A nanobody against a Spirochaetota acylphosphatase

An asparagine on one of the target's helices offered both its side chain and its backbone to the starting binder, a nanobody of 118 residues. The target was an acylphosphatase from Spirochaetota, possibly a single domain of the protein.

Target sequence: MISRLYNFRGYVQNVGFRSFVRNIVTQYGITGWVQNMSDGSVSALFEGEKSNIDNAIAKIVNGNGIVEVTDFVVVEEKYLQQRCFKSFFIKF

Starting binder: QVQLVESGGGLVQAGGSLRLSCAASGSTSSIRAMGWYRQAPGKQRDFLAVINYRGLTHYADSVKGRFTISRDNAKNTAYLQMNSLKVEDTAVYYCAAIPGASPGDLYWGQGTQVTVSS

Co-folded model of the target and the binder:
């Protein structure tokens, strides 16, 4: 199991992106958080199996016609023995 | 509706290369992202790569550096260039298209067999 920190850019603030991310990642058993950043980007920490995180990213970068990811990076990745978070939540 | 047809599979020696194609037809204006998955006998269908309509890509670690996804939006076609093939890459390879508006089932092709021999 891994922890992966993403930073997403594009039309990702004030367009429902954090809820969009939460709805997708919970289908894949991913825990962690998603947060708007002051520079207009969105950061998200995903805990789960690599394959589940990859599948979630595929749907996230697809967008939904309003949400649009134009770029993203993996800021950090670590191996986890066990989860640090019980759920996936929107961090303010 | 969207139909997806994969081509380019076959038998190849370890260390070799193949290029898979996936042509989309039908109501293709709803397609934003396209991807490649594979399924070995007795295993789950595993994610390999995705590309969105702007060319943004994501890869599974197991294929990063060996496989390259690309697309031609004018032809509604995605490609998977597979280099340095290994016996463990033997699987049925599936193209996927992700519809734009809502979470839902992906569109899947019928699959194309890739067999890597030692």
């Amino acid at each position: 199991m891994i922890s992966r920190l993403y930073n997403f850019r594009g039309y990702v603030q004030n367009v429902g992106f954090r809820s969009f991310v939460r709805n997708i990642v919970t289908q894949y058993g991913i825990t962690g958080w998603v947060q708007n950043m002051s520079d207009g980007s969105v950061s998200a920490l995903f805990e789960g199996e690599k394959s589940n995180i990859d599948n979630a990213i595929a749907k996230i970068v697809n967008g939904n016609g309003i949400v649009e990811v134009t770029d993203f990076v993996v800021v950090e990745e670590k191996y986890l023995q066990q989860r640090c978070f019980k759920s996936f939540f929107i961090k303010f | 509706q969207v139909q997806l047809v994969e081509s380019g599979g076959g038998l190849v020696q370890a260390g070799g290369s193949l290029r898979l194609s996936c042509a989309a037809s039908g109501s293709t204006s709803s397609i934003r992202a396209m991807g490649w998955y594979r399924q070995a006998p007795g295993k789950q269908r595993d994610f390999l790569a995705v590309i969105n309509y702007r060319g943004l890509t994501h890869y599974a670690d197991s294929v990063k550096g060996r496989f390259t996804i690309s697309r031609d939006n004018a032809k509604n076609t995605a490609y998977l260039q597979m280099n340095s093939l290994k016996v463990e890459d033997t699987a049925v390879y599936y193209c996927a298209a992700i519809p734009g508006a809502s979470p839902g089932d992906l569109y899947w092709g019928q699959g194309t067999q890739v067999t890597v021999s030692s």

Every structure and binding verdict here came from computation, not experiment. Numbering runs sequentially along each chain and follows no antibody scheme.

That asparagine, target N62, met the binder's CDR1 and CDR3 loops. CDR2 lay against target A58, V61, E68 and F72, while the framework reached target K50, D54 and N55. Each swap was made in the working design, the best up to that point, and compared with it.

Design 1. The variant with G to R at position 100 was predicted to engage the target far less strongly than the working design. This CDR3 glycine had only grazed target N62 and G63, and with arginine no reliable pose emerged. The loop may have had no room for a long side chain.

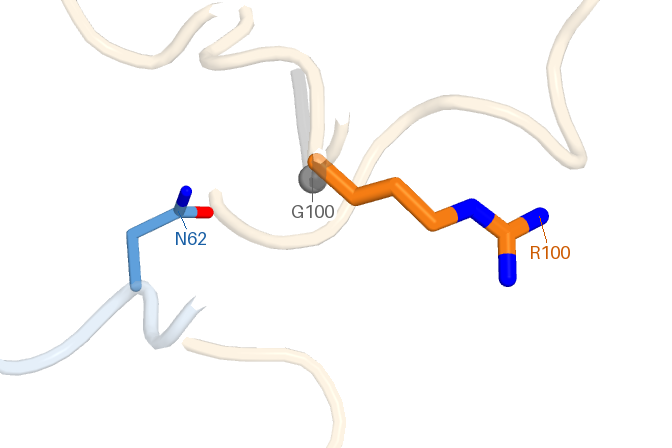
G to R at position 100 near target N62, with the old side chain gray, the new one orange and target residues blue. The close-ups each come from a single predicted structure, whose polar contacts are dashed; a bond that most other predictions lack is treated as absent in the text.

Design 2. Introducing R to L at position 32 produced a large loss in predicted binding. The CDR1 arginine had hydrogen-bonded to the backbone of target N62, which a leucine side chain cannot do. The model could not place this variant with confidence.

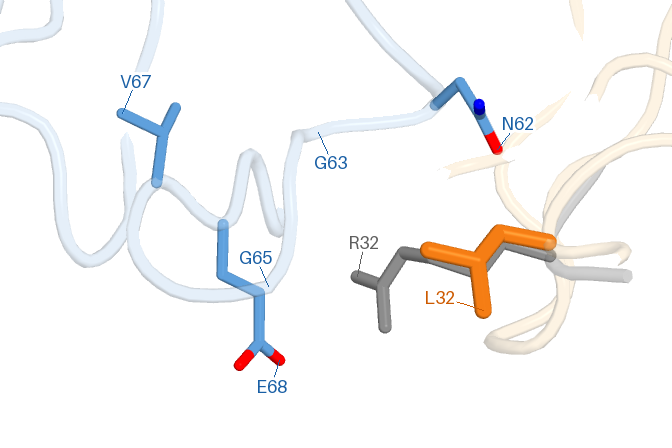
R to L at position 32, with target N62, G63, G65, V67 and E68.

Design 3. With R to N at position 32, modelled recognition of the target was greatly improved. Asparagine kept the hydrogen bond to the backbone of target N62 and also packed against that residue. Binder V50 gained contact with target V61, though binder Y53 lost its bond to target E68. A compact amide seemed to fit more closely than arginine. This became the working design.

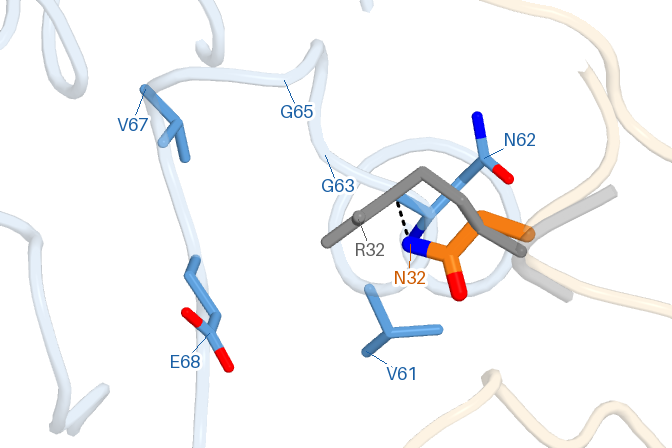
R to N at position 32, with target V61, N62, G63, G65, V67 and E68.

Design 4. The variant with V to N at position 50 was expected to engage the target far less strongly. The CDR2 valine had rested on target A58 and V61, and asparagine left the pose uncertain. A polar amide was probably a poor match for this nonpolar patch.

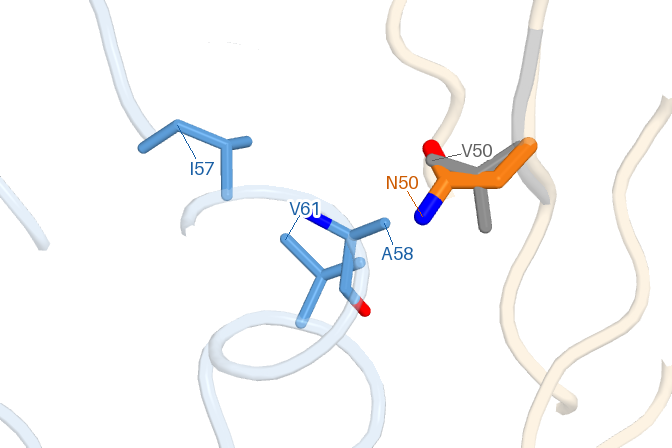
V to N at position 50, laid onto the earlier design's pose, with target I57, A58 and V61.

Design 5. Swapping I to N at position 98 caused a large drop in computed binding. The CDR3 isoleucine had packed against target A58 and N62, its backbone bonding to N62, whereas asparagine hardly reached N62. Binder Y37, S102 and P103 also lost contacts, despite gains at binder N52 and D61. The hydrophobic side chain likely helped seat the loop.

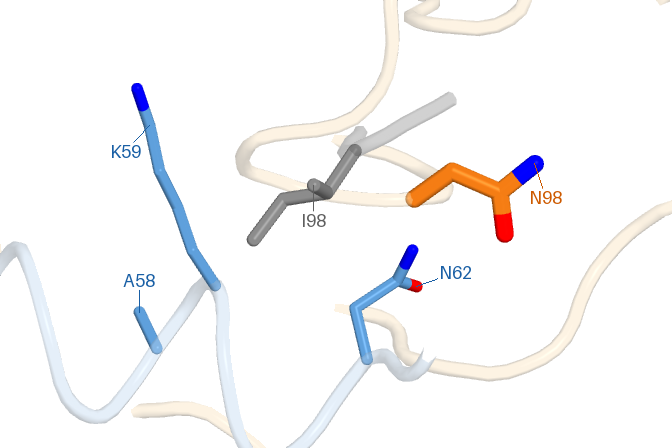
I to N at position 98, with target A58, K59 and N62.

Design 6. With R to S at position 54, predicted recognition was poorer. The CDR2 arginine had lain against target E68 and T70 and formed a salt bridge with E68. Serine kept only a hydrogen bond to E68, suggesting that charge and reach both helped.

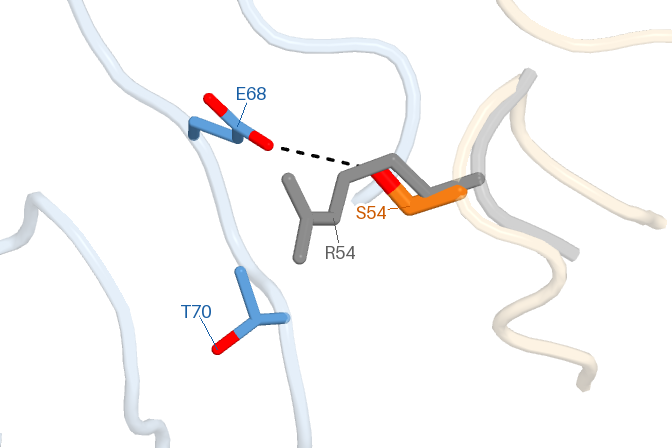
R to S at position 54, with target E68 and T70.

Design 7. The variant with L to N at position 106 engaged the target more strongly in the model. The CDR3 leucine had merely brushed target K59. Asparagine hydrogen-bonded to that lysine, and binder D105 gained a salt bridge with it. A polar acceptor apparently suited the lysine's charged tip, and the swap was carried forward.

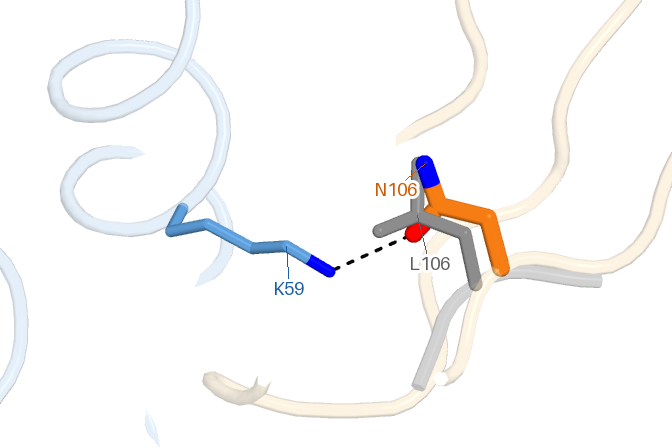
L to N at position 106, with target K59.

Design 8. Introducing P to G at position 103 produced a large predicted loss in binding. The CDR3 proline had packed against target Q27 and Y28, while glycine scarcely met Q27. The backbone bonds from binder G100 and S102 to target K59 vanished, as did binder A101's contact with target I24, although binder P99 gained a backbone bond to target N62. Proline's rigid ring may have held the loop in shape.

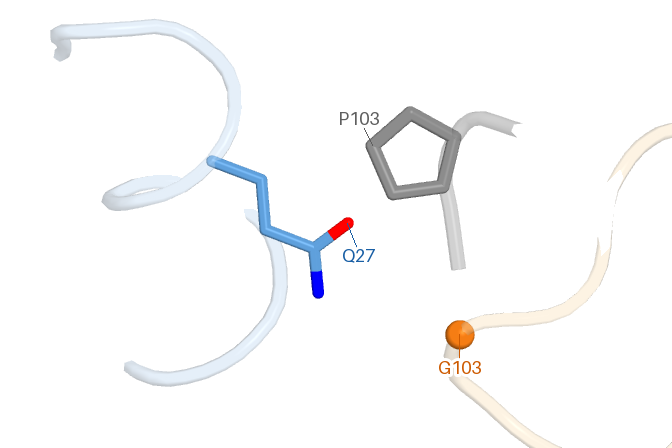
P to G at position 103, with the old binder laid onto the new pose and target Q27 drawn.

Design 9. With G to D at position 100, computed recognition was far poorer. The glycine backbone had by now bonded to target K59, but aspartate only skimmed target N62 and G63. CDR3 traded several contacts for others, with binder A101 leaving target I24. Since both charges had fared badly, the position probably needed glycine's small size or backbone freedom.

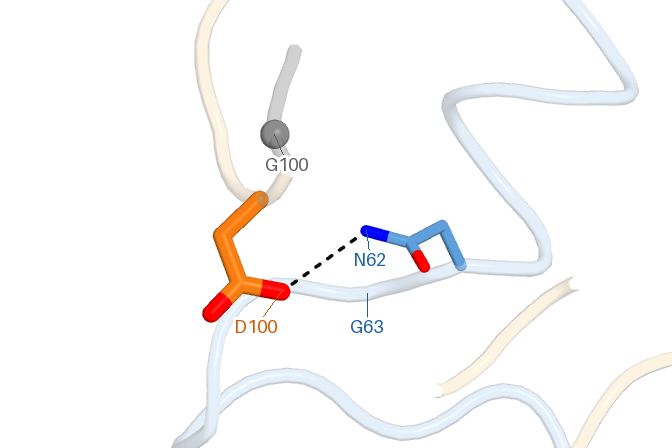
G to D at position 100, with target N62 and G63.

Design 10. The variant with Y to S at position 59 was predicted to engage the target less strongly. Neither residue at this CDR2 position touched the target consistently, so the contacts did not explain the loss.

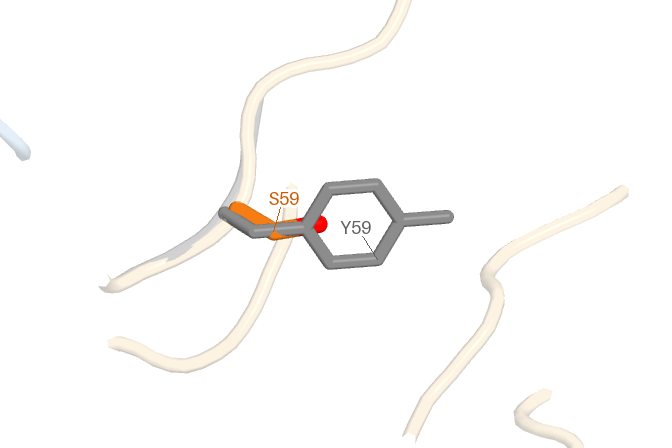
Y to S at position 59, with no target residue near enough to draw.

Design 11. Swapping D to G at position 105 lowered predicted binding. The CDR3 aspartate's salt bridge with target K59 disappeared, and glycine made no lasting contact. Binder I98 and G100 also let go of K59, while the backbones of binder P99 and G100 bonded to target N62. The charge pair may have steadied the loop over the lysine.

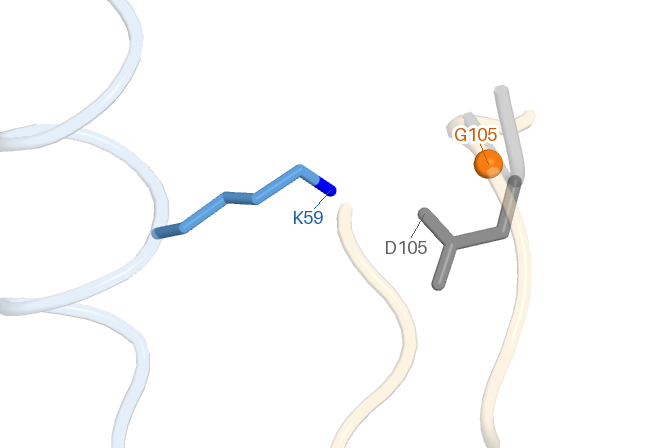
D to G at position 105, with target K59.

Design 12. With N to T at position 32, modelled recognition was poorer. Threonine barely reached target N62, losing asparagine's hydrogen bond and packing, and new contacts at binder N52 and L56 did not compensate. Taken with arginine and leucine, this suggested that the position needed a donor long enough to reach the target backbone.

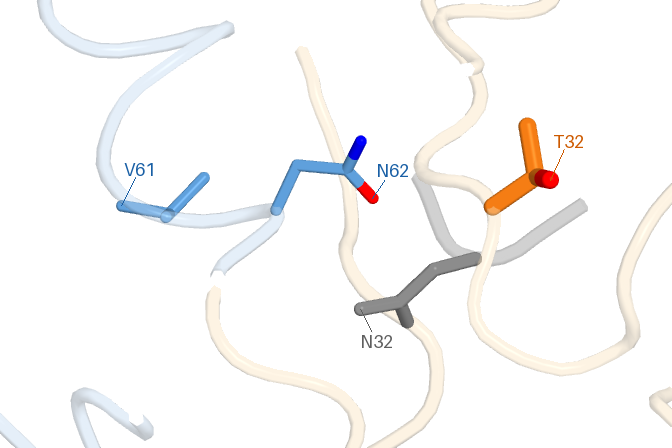
N to T at position 32, with target V61 and N62.

Design 13. The variant with L to M at position 56 was expected to engage the target far less strongly. The CDR2 leucine had packed against target V61, V69, T70 and F72, and methionine did much the same, with D71 replacing T70. So small a change did not explain the size of the loss, though leucine's branched shape may have fitted better.

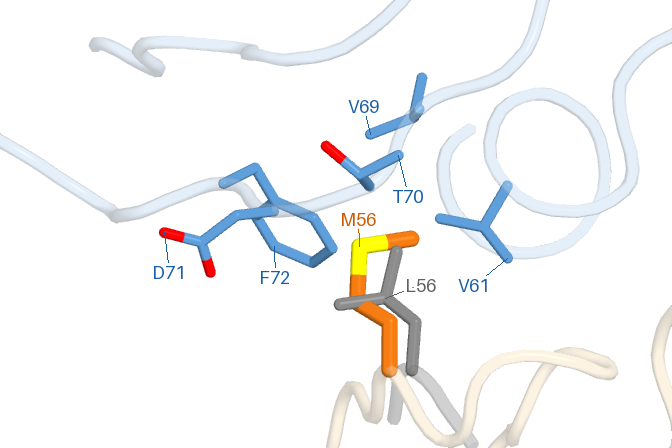
L to M at position 56, with target V61, V69, T70, D71 and F72.

Design 14. Introducing P to S at position 103 reduced computed binding. Serine gave up the packing against target Q27 and Y28, and the loop's other contacts shifted just as they had with glycine. The penalty was smaller, but again pointed to a role for the proline ring.

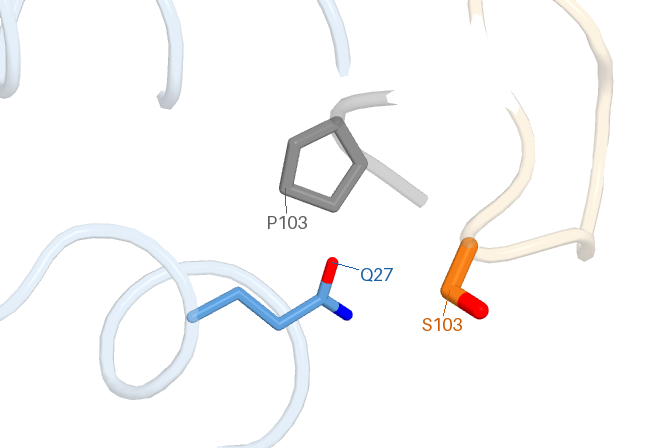
P to S at position 103, with the old binder laid onto the new pose and target Q27 drawn.

Design 15. With V to L at position 50, predicted recognition was far poorer. Valine's packing on target A58 and V61 gave way to a complex with no dependable pose. Leucine is nonpolar too, so this position evidently selected for size and shape as well.

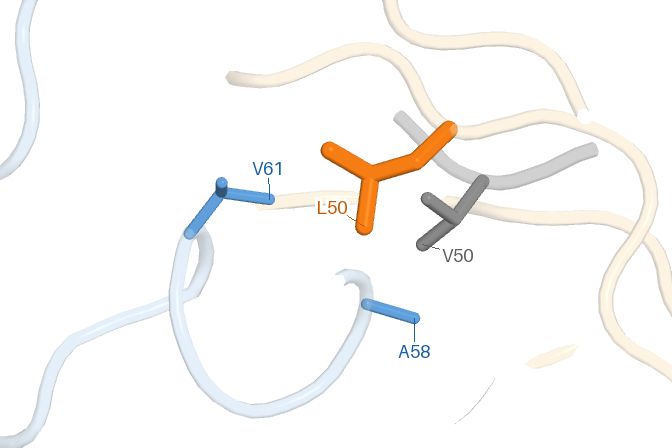
V to L at position 50, with target A58 and V61.

Design 16. The variant with P to I at position 99 engaged the target more strongly in the model. The CDR3 proline had only glanced off target N62, whereas isoleucine made a backbone hydrogen bond to target K59. Binder S102 gained a bond to target Q27, while binder G100, A101 and P103 lost their contacts with target K59, I24 and Q27, respectively. The gain may have come from the backbone, since proline lacks an amide hydrogen to donate. This became the working design.

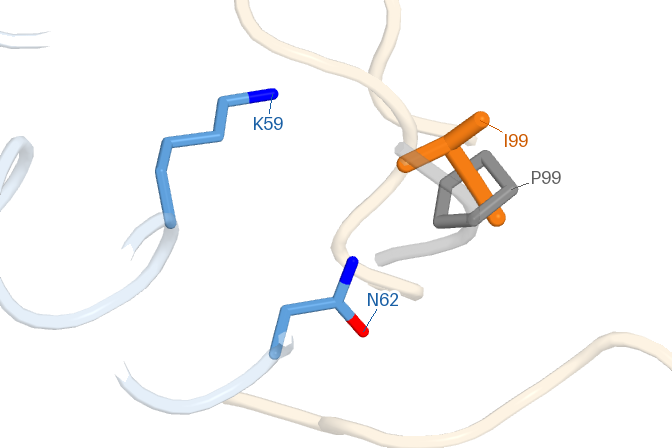
P to I at position 99, with target K59 and N62.

Design 17. Swapping T to K at position 57 produced essentially no change in predicted binding. Both residues at this CDR2 position only grazed target F72, so the added charge seemingly found no partner. The swap was not kept.

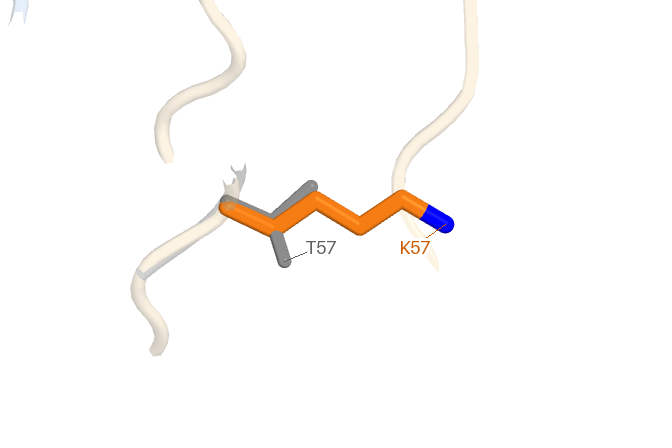
T to K at position 57, with no target residue near enough to draw.

The best binder overall was design 16, which carried R to N at position 32, L to N at position 106 and P to I at position 99. Its interface was modelled with confidence, and it was predicted to bind far better than the starting binder.

Final binder: QVQLVESGGGLVQAGGSLRLSCAASGSTSSINAMGWYRQAPGKQRDFLAVINYRGLTHYADSVKGRFTISRDNAKNTAYLQMNSLKVEDTAVYYCAAIIGASPGDNYWGQGTQVTVSS

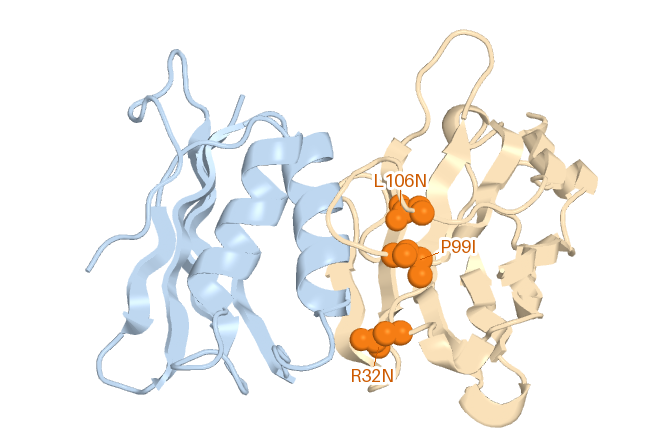
The whole final complex, with the target pale blue, the binder pale orange and the side chains that differ from the start as orange spheres.

The predictions favored a binder fitted closely along the target helix bearing A58, K59, V61 and N62. Against target N62 they preferred asparagine at binder position 32, over arginine, threonine or leucine. The nonpolar surface around target A58, V61 and F72 was best served by binder V50, L56 and I98, and even conservative swaps at 50 and 56 were costly.

Target K59 favored polar partners: binder N106 and the backbone of binder I99. Binder D105 was also worth keeping, although its salt bridge was not among the final contacts. Target E68 favored the long, positive side chain of binder R54. Binder Y37, F47, H58 and D61 held contacts around target K50, D54 and N55 but were never tested.

The models argued against polar residues at binder positions 50 and 98, charged side chains in place of G100, small flexible residues in place of P103, and serine in place of Y59. Binder position 57 tolerated lysine but gained nothing from it.